# Covering a hydrophobic groove and its charged rim

What does the binder cover? One face of the target, Cytoplasmic protein from Alicycliphilus denitrificans: a greasy strip of leucines and isoleucines, a cluster of aromatic rings, and charged residues around both. The binder is a 75-residue minibinder built from helices.

Target sequence: MEIAGCTAQRLRLLLEREMPFGKHRGTVIADLPANYLHWFAREGFPRGEIGQLLALMYEIDHNGLRELLAPLRA

Starting binder sequence: NSFLASLSRRGLMLYLQIMRALPILLNGDEAQIAREAAQTPEAEDPNSPEVVRKIERADRDVDAIERGEEPPKNQ

Predicted complex (target, then binder):
Amino acid sequence: MEIAGCTAQRLRLLLEREMPFGKHRGTVIADLPANYLHWFAREGFPRGEIGQLLALMYEIDHNGLRELLAPLRA
Amino acid sequence: NSFLASLSRRGLMLYLQIMRALPILLNGDEAQIAREAAQTPEAEDPNSPEVVRKIERADRDVDAIERGEEPPKNQ
């Protein structure tokens, strides 16, 4: 059984979507710092697409897999 | 393989999912990407009060933690 939400579409979105507001407004989700992602994992992810992308990015970072995204960044 | 041996079960499953997805993106398999996109509609509302409050709280708390402070509790 797959970890939910890790599809080609979602991986592309991690590199395209930006934070919509706040301190990190305009930062691509895949570039968010680990401690920021960890906060959401501890305190809960928001609803909606942004929360799903944050959760996927957290799992990638938490498992030490950020470098797998390098080919997609060009 | 020491890298793969260092992964948890969850990490290994995620690794395999990423490795399956990468060629789809790198080869531009737009039919597969479009099929997956149809199952994740763009329904985000960044002005939702719940989303706004959560992000604002994250910004404050992480900034305080980075300074070595206890984040404020909501009253």

In the starting design, binder helix 2 lies along target residues L11, I60, L65, L68 and L72. Helix 3 reaches Q9 and R12. Helix 4 crosses Y36, W39 and F40, with K23 at its far end. Every structure here, and every gain, loss or tie, comes from computation; none has been measured in a laboratory.

Each variant below is compared with the working design, which at first is the starting design.

## Helix 2 along the leucine strip

Problem: What happens when one nonpolar side chain replaces another in mid-helix 2? The variant is I18M + P41N. I18 packs against target L11, I60, L65 and L68; P41, in the loop before helix 4, has no steady target contact.

Solution: Predicted binding is essentially unchanged, and the working design stays as it was. M18 keeps I60, L65 and L68, trades L11 for C6 and L69, and N41 still touches nothing steadily. Both side chains at 18 are nonpolar, which probably explains the tie.

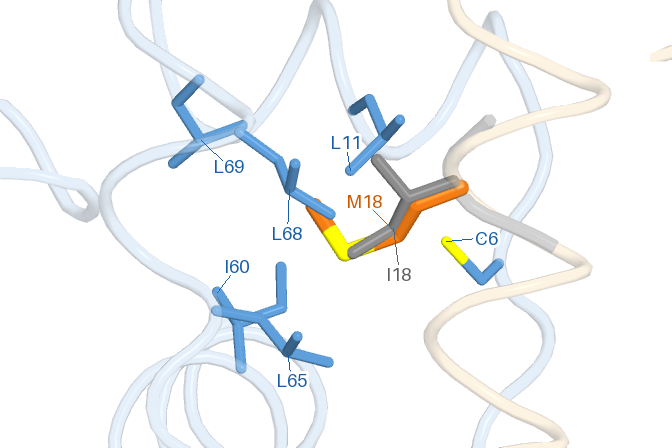
Close-up of I18M with target residues C6, L11, I60, L65, L68 and L69; the old side chain is gray, the new one orange and the target blue. These views use one predicted model apiece and draw its polar contacts as dashes; the text goes by what most predictions agree on, which may be fewer bonds.

Problem: Can the same spot hold a positive charge? The variant is I18R + R57M. I18 has the leucine-strip contacts just described, and R57, on helix 4, packs against target W39.

Solution: This variant is predicted to bind far more weakly, so it is set aside. R18 only grazes E59, while M57 still meets W39. The whole pose shifts, and R10 loses its salt bridge with E59. A likely reason is that a charged side chain suits this nonpolar strip poorly, though the two replacements came together.

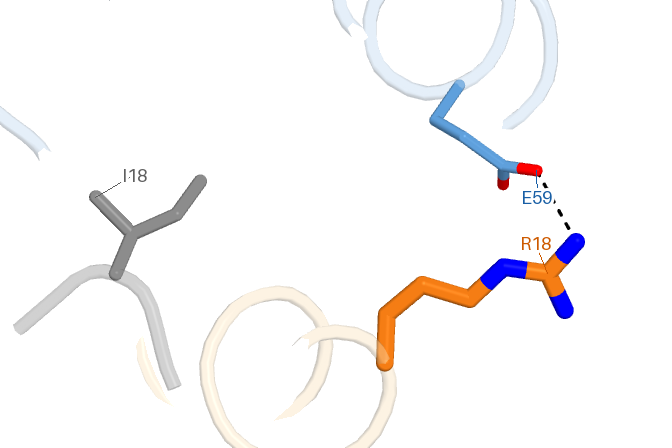
Close-up of I18R with target residue E59, the old binder laid onto the new pose.

Problem: Does the shape of a nonpolar side chain matter near the end of helix 2? The variant is L22I + T40N. L22 packs against target L72; T40, in the loop after helix 3, lightly touches Q9 and R10.

Solution: The variant comes out ahead in the prediction, and both replacements enter the working design. Yet I22 still packs against L72, and N40 touches Q9 and R10 as lightly as before. Elsewhere, E50 exchanges a hydrogen bond to the backbone of R47 for a salt bridge with that residue. The contacts do not settle which replacement helps.

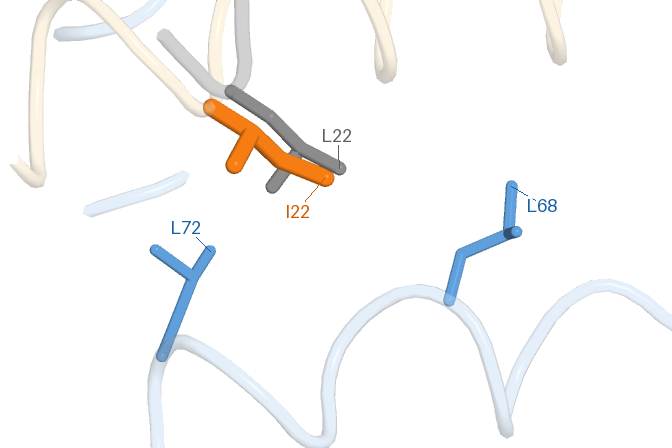
Close-up of L22I with target residues L68 and L72.

## Helix 4, helix 3 and the loop between them

Problem: Would larger aromatic side chains fill more of the surface near helix 4? The variant is E44Y + I55F. E44, in the loop, packs against target G48, and I55, on helix 4, against M19 and F21.

Solution: Predicted affinity falls, and the working design is kept. Y44 moves to E49 and I50, while F55 holds M19 and F21 and adds F40, I50 and L54. More contact accompanies a poorer result, so the contact list does not explain it.

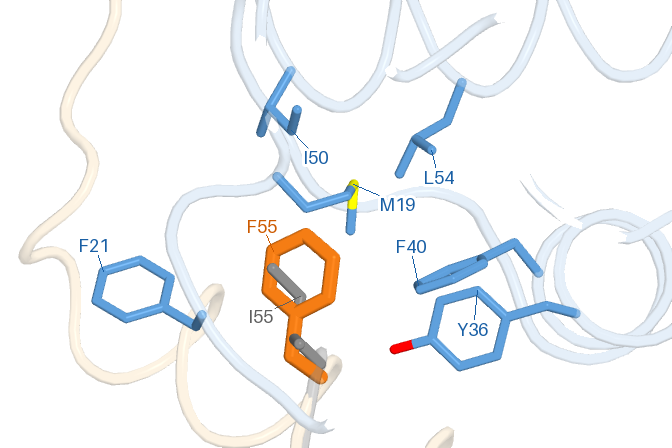
Close-up of I55F with target residues M19, F21, Y36, F40, I50 and L54.

Problem: What if position 22 returns to leucine while a charge is removed from helix 3? The variant is I22L + E36Q. I22 packs against target L72. E36 packs against T7 and A8, and its side chain hydrogen-bonds to the backbone of A8 and Q9.

Solution: The calculation disfavors this pair, which is not carried forward. L22 still meets L72, and Q36 keeps all of E36's contacts. L7 loses L65, and E44 loses G48. The result is compatible with a preference for I22, but E36Q could equally be responsible.

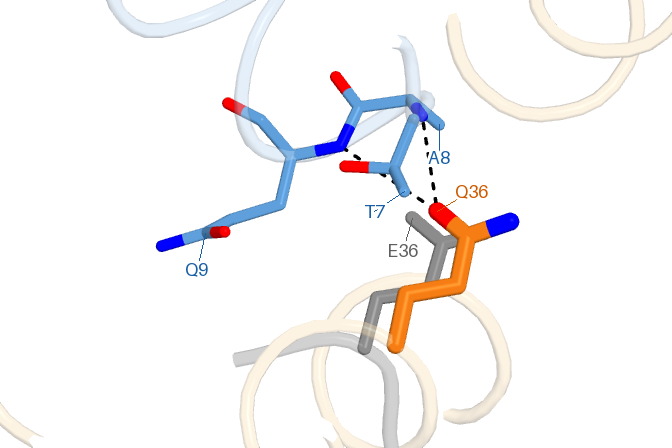
Close-up of E36Q with target residues T7, A8 and Q9.

Problem: Can the loop before helix 4 do more? The variant is E42F alone, and E42 has no steady target contact.

Solution: Predicted binding is improved, and F42 joins the working design. The new ring packs against R10, L13, E49, Q52 and L53. The probable reason is that a large nonpolar side chain can cover L13 and L53, which the charged glutamate left alone.

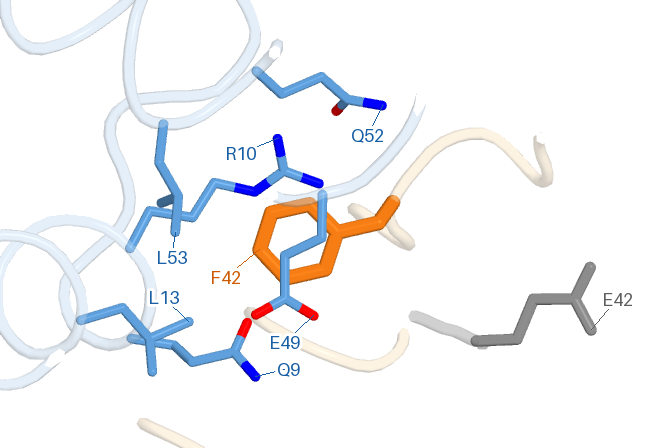
Close-up of E42F with target residues Q9, R10, L13, E49, Q52 and L53, the old binder laid onto the new pose.

Problem: How much do the charges on helix 4 matter? The variant is R57E + D63Y. R57 packs against target W39 and forms a salt bridge with E43; D63 packs against K23 and forms a salt bridge with it.

Solution: It falls far behind in the prediction, leaving the working design in place. E57 still packs against W39 but has no salt bridge, and Y63 scarcely reaches K23. Loss of opposite-charge pairing at both sites is a reasonable explanation, with the shares unknown.

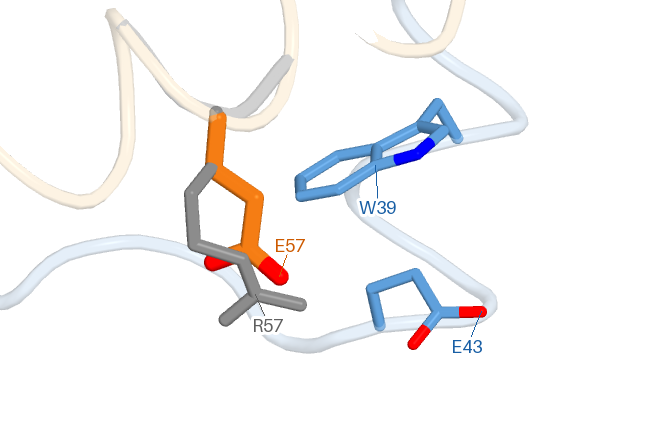
Close-up of R57E with target residues W39 and E43.

Problem: Does the loop still need its aromatic ring if helix 4 also changes? The variant is F42E + V51T. F42 covers target R10, L13, E49, Q52 and L53, while V51 packs against P46.

Solution: The variant is predicted to bind more weakly and is dropped. E42 merely brushes E49, whereas T51 keeps P46; N40 gains a hydrogen bond to R10. The lost nonpolar cover at 42 is the likelier cause, since V51T leaves its own contact intact.

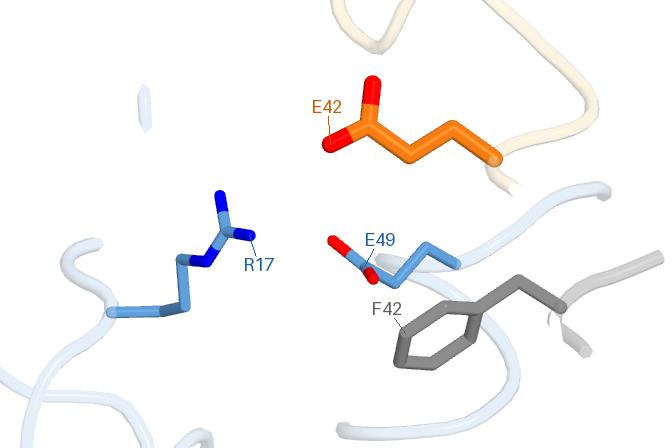
Close-up of F42E with target residues R17 and E49, the old binder laid onto the new pose.

Problem: Can one charge be added and another removed at helix 4? The variant is P46D + R57M. P46, in the loop before the helix, has no steady target contact in the working design; R57 packs against W39 and pairs with E43.

Solution: Predicted affinity rises, and D46 and M57 are both carried forward. D46 lightly touches R47, and M57 keeps W39 while giving up the salt bridge. Attraction between D46 and the positive R47 may contribute, but the pair does not show which replacement matters.

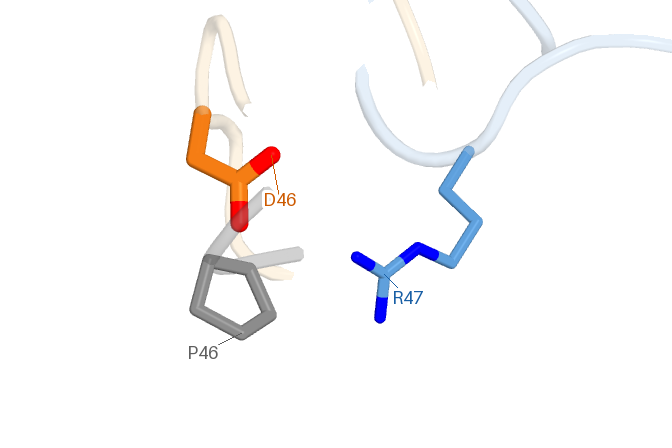
Close-up of P46D with target residue R47, the old binder laid onto the new pose.

## Contacts around A8, Q9 and W39

Problem: Is there room beside target A8 for a slightly larger, polar side chain? The variant is A21T alone. A21, on helix 2, packs against A8.

Solution: The prediction drops sharply, and alanine stays. T21 keeps A8 and adds L11, so the local contacts do not explain the loss. Elsewhere, I18 loses L65, F42 loses L13, and the N40 backbone loses its hydrogen bond to R10.

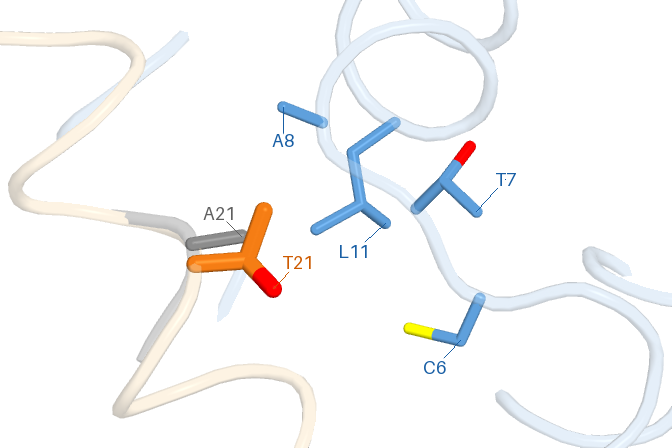
Close-up of A21T with target residues C6, T7, A8 and L11.

Problem: What if position 21 becomes acidic while a neighboring side chain shrinks? The variant is A21D + L25V. A21 packs against target A8; L25, also on helix 2, packs against A8, L11, R12 and L72.

Solution: Predicted binding stays about level, and the working design is not altered. D21 touches T7, A8 and L11, while V25 gives up only L11. Valine is still nonpolar, which may be why position 25 tolerates it, although one replacement could be masking the other.

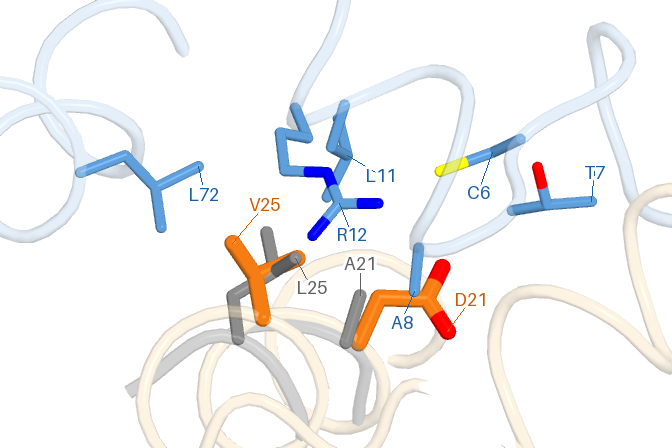
Close-up of A21D and L25V with target residues C6, T7, A8, L11, R12 and L72.

Problem: Does tyrosine at position 63 fare differently beside a new partner? The variant is A37Q + D63Y. A37, on helix 3, packs against target Q9; D63 packs against K23 and pairs with its charge.

Solution: The calculation strongly disfavors it, and neither replacement is kept. Q37 still meets Q9, but Y63 barely grazes K23, and F42 loses L53. The missing salt bridge is the clearest candidate, because tyrosine lacks aspartate's negative charge.

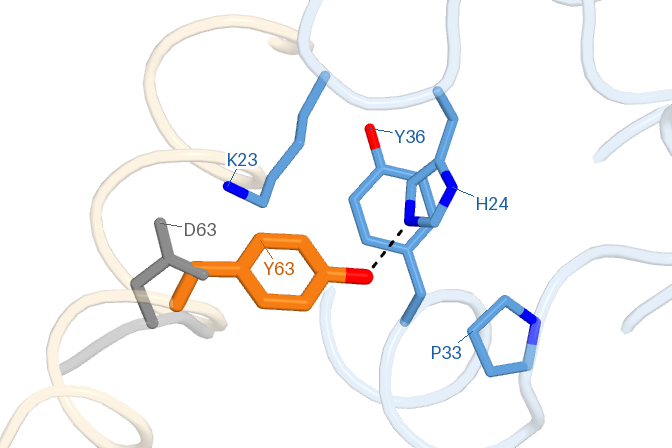
Close-up of D63Y with target residues K23, H24, P33 and Y36.

Problem: Can two polar positions be made nonpolar? The variant is N40W + D61L. The backbone of N40 hydrogen-bonds to target R10; D61, on helix 4, packs against W39 and hydrogen-bonds to it.

Solution: This one is predicted to bind much more weakly, so the working design continues. W40 hardly touches R10, and L61 packs against W39 and E43. K54 loses W39 and F40, and M57 loses W39. The loss of both hydrogen bonds probably hurts, but the replacements cannot be separated.

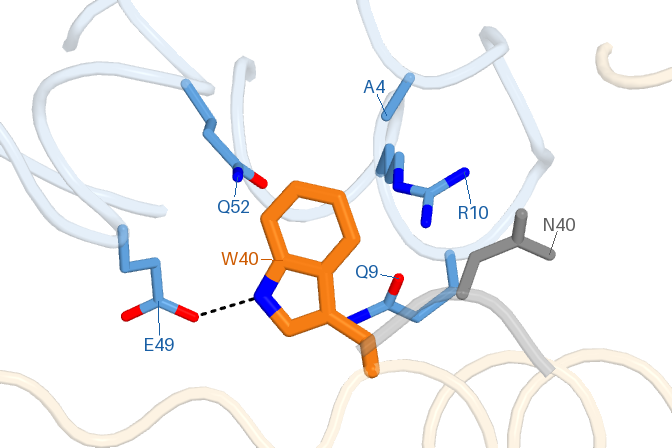
Close-up of N40W with target residues A4, Q9, R10, E49 and Q52, the old binder laid onto the new pose.

Problem: Would a negative charge suit helix 3 beside Q9? The variant is A37D alone, and A37 packs against that target residue.

Solution: It comes out behind in the prediction, and A37 remains. D37 still packs against Q9, while I33 loses R12. That lost contact is only a hint; the contacts offer no firm reason.

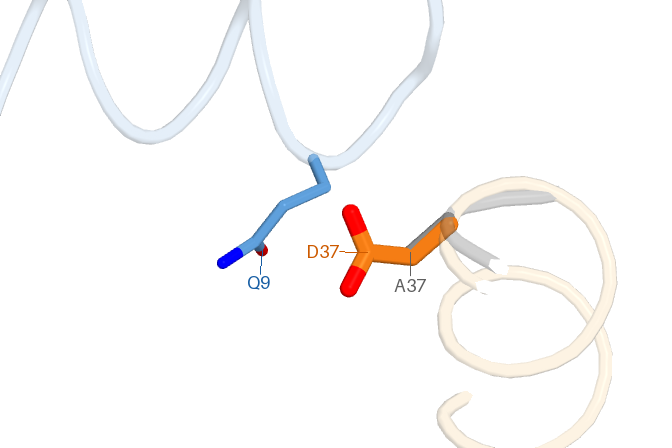
Close-up of A37D with target residue Q9.

## Helices 2 and 3 from C6 to R12

Problem: Can helix 3 carry a ring while helix 4 carries a shorter nonpolar side chain? The variant is E36Y + M57V. E36 packs against target T7, and M57 against W39.

Solution: Predicted binding is reduced, and the working design is retained. Y36 and V57 keep those same contacts. Elsewhere, L25 loses L11, A37 loses Q9, and the N40 backbone loses R10. These losses may contribute, but nothing assigns them to one replacement.

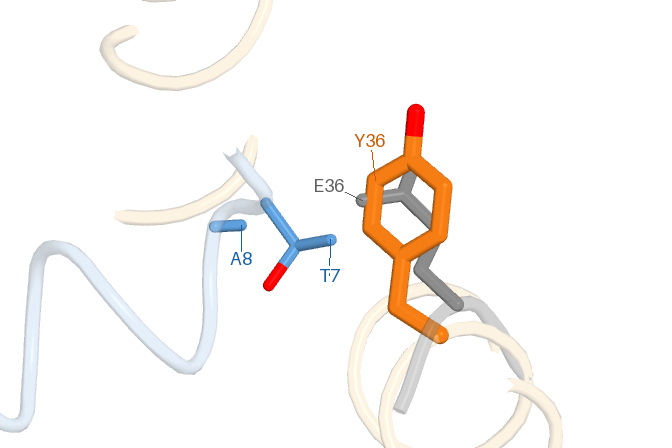
Close-up of E36Y with target residues T7 and A8.

Problem: What does a long nonpolar side chain do beside A8? The variant is Y15I + A21M. Y15, on helix 2, packs against target L65 and L68; A21 packs against A8.

Solution: The variant is disfavored by the calculation and goes no further. I15 holds L65 and L68, and M21 reaches C6, T7, A8 and L11. Meanwhile I18 loses L65, I24 loses A8, and L25 loses L11. Methionine's greater bulk may disturb its neighbors, though Y15I could also contribute.

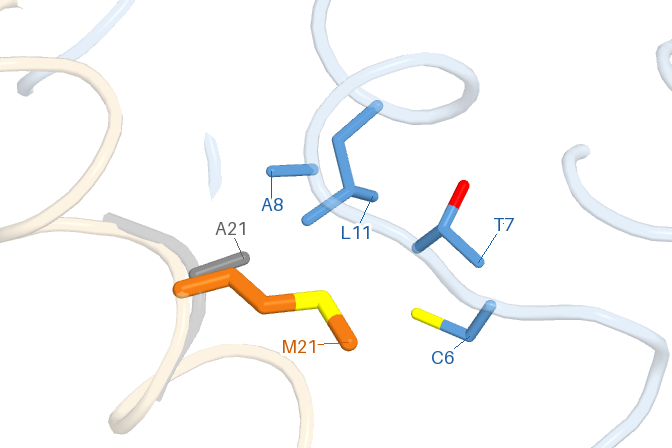
Close-up of A21M with target residues C6, T7, A8 and L11.

Problem: Could an acid at position 25 profit from nearby R12? The variant is L25E alone. L25 packs against target A8, L11, R12 and L72.

Solution: Predicted affinity falls steeply, and leucine stays. E25 does gain a salt bridge with R12 and a hydrogen bond to the backbone of Q9, but it loses L11. A probable reason is the cost of placing a charge in largely nonpolar surroundings, which the new polar contacts do not repay.

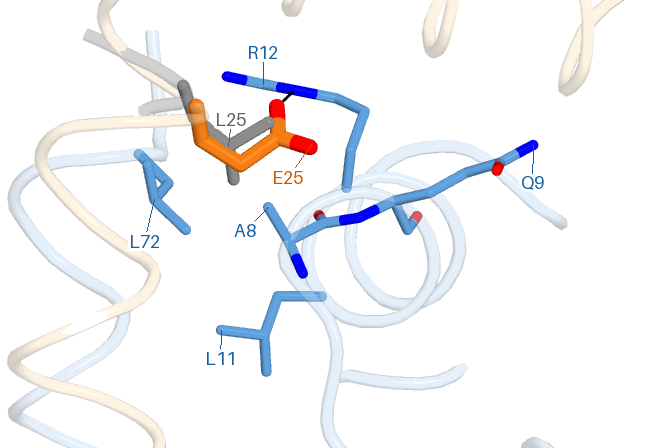
Close-up of L25E with target residues A8, Q9, L11, R12 and L72.

Problem: Does the sign of the charge at position 30 matter? The variant is L7I + E30K. L7, in the loop before helix 2, lightly touches target N63; E30, on helix 3, forms a salt bridge with R12.

Solution: It lands far behind in the prediction, and the working design stands. I7 lightly touches L65, and K30 has no steady contact. Putting a positive lysine near the positive R12 is the likeliest problem, although L7I came with it.

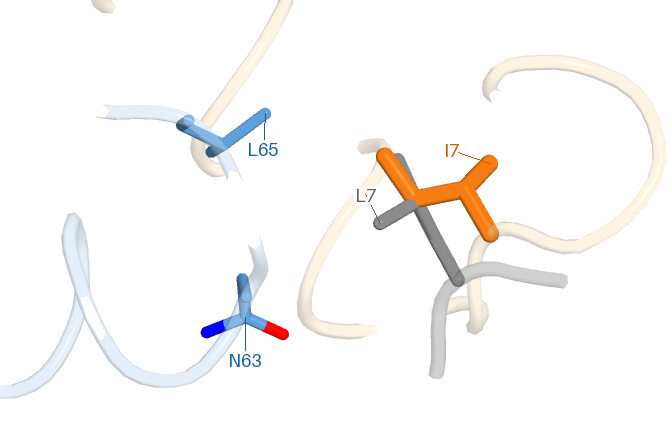
Close-up of L7I with target residues N63 and L65.

The best design overall is therefore the working design carrying L22I, T40N, E42F, P46D and R57M. It is predicted to bind far more tightly than the starting design.

Final binder sequence: NSFLASLSRRGLMLYLQIMRAIPILLNGDEAQIAREAAQNPFAEDDNSPEVVRKIEMADRDVDAIERGEEPPKNQ

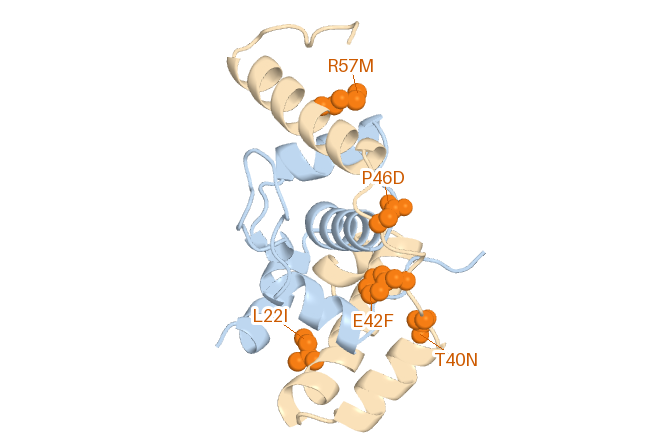
The whole final complex, with the target pale blue, the binder pale orange and the side chains that differ from the start shown as orange spheres.

## What this target wants from a binder

Along the leucine strip, the predictions favor nonpolar side chains. Position 18 accepts isoleucine or methionine, while arginine appears only in a much weaker variant. Position 25 wants leucine, perhaps valine, and not glutamate, even with R12 nearby. Isoleucine at 22 is favored, though never isolated. Beside A8, alanine at 21 is the safest choice: threonine alone does badly and methionine appears in a weaker pair, yet aspartate is tolerated alongside L25V.

In the loop before helix 4, phenylalanine at 42 has the clearest support, as it covers L13 and L53. Aspartate at 46 and methionine at 57 are favored together; glutamate or valine at 57 appears only in weaker pairs.

At the charged rim, the predictions favor an acid facing each basic residue: E30 toward R12 and D63 toward K23. Tyrosine at 63 does badly with two different partners. Keeping E36, A37, N40 and D61 is also advisable, though only A37D was examined alone. Above all, avoid charges within the leucine strip, and do not assume that more contacts mean a better prediction.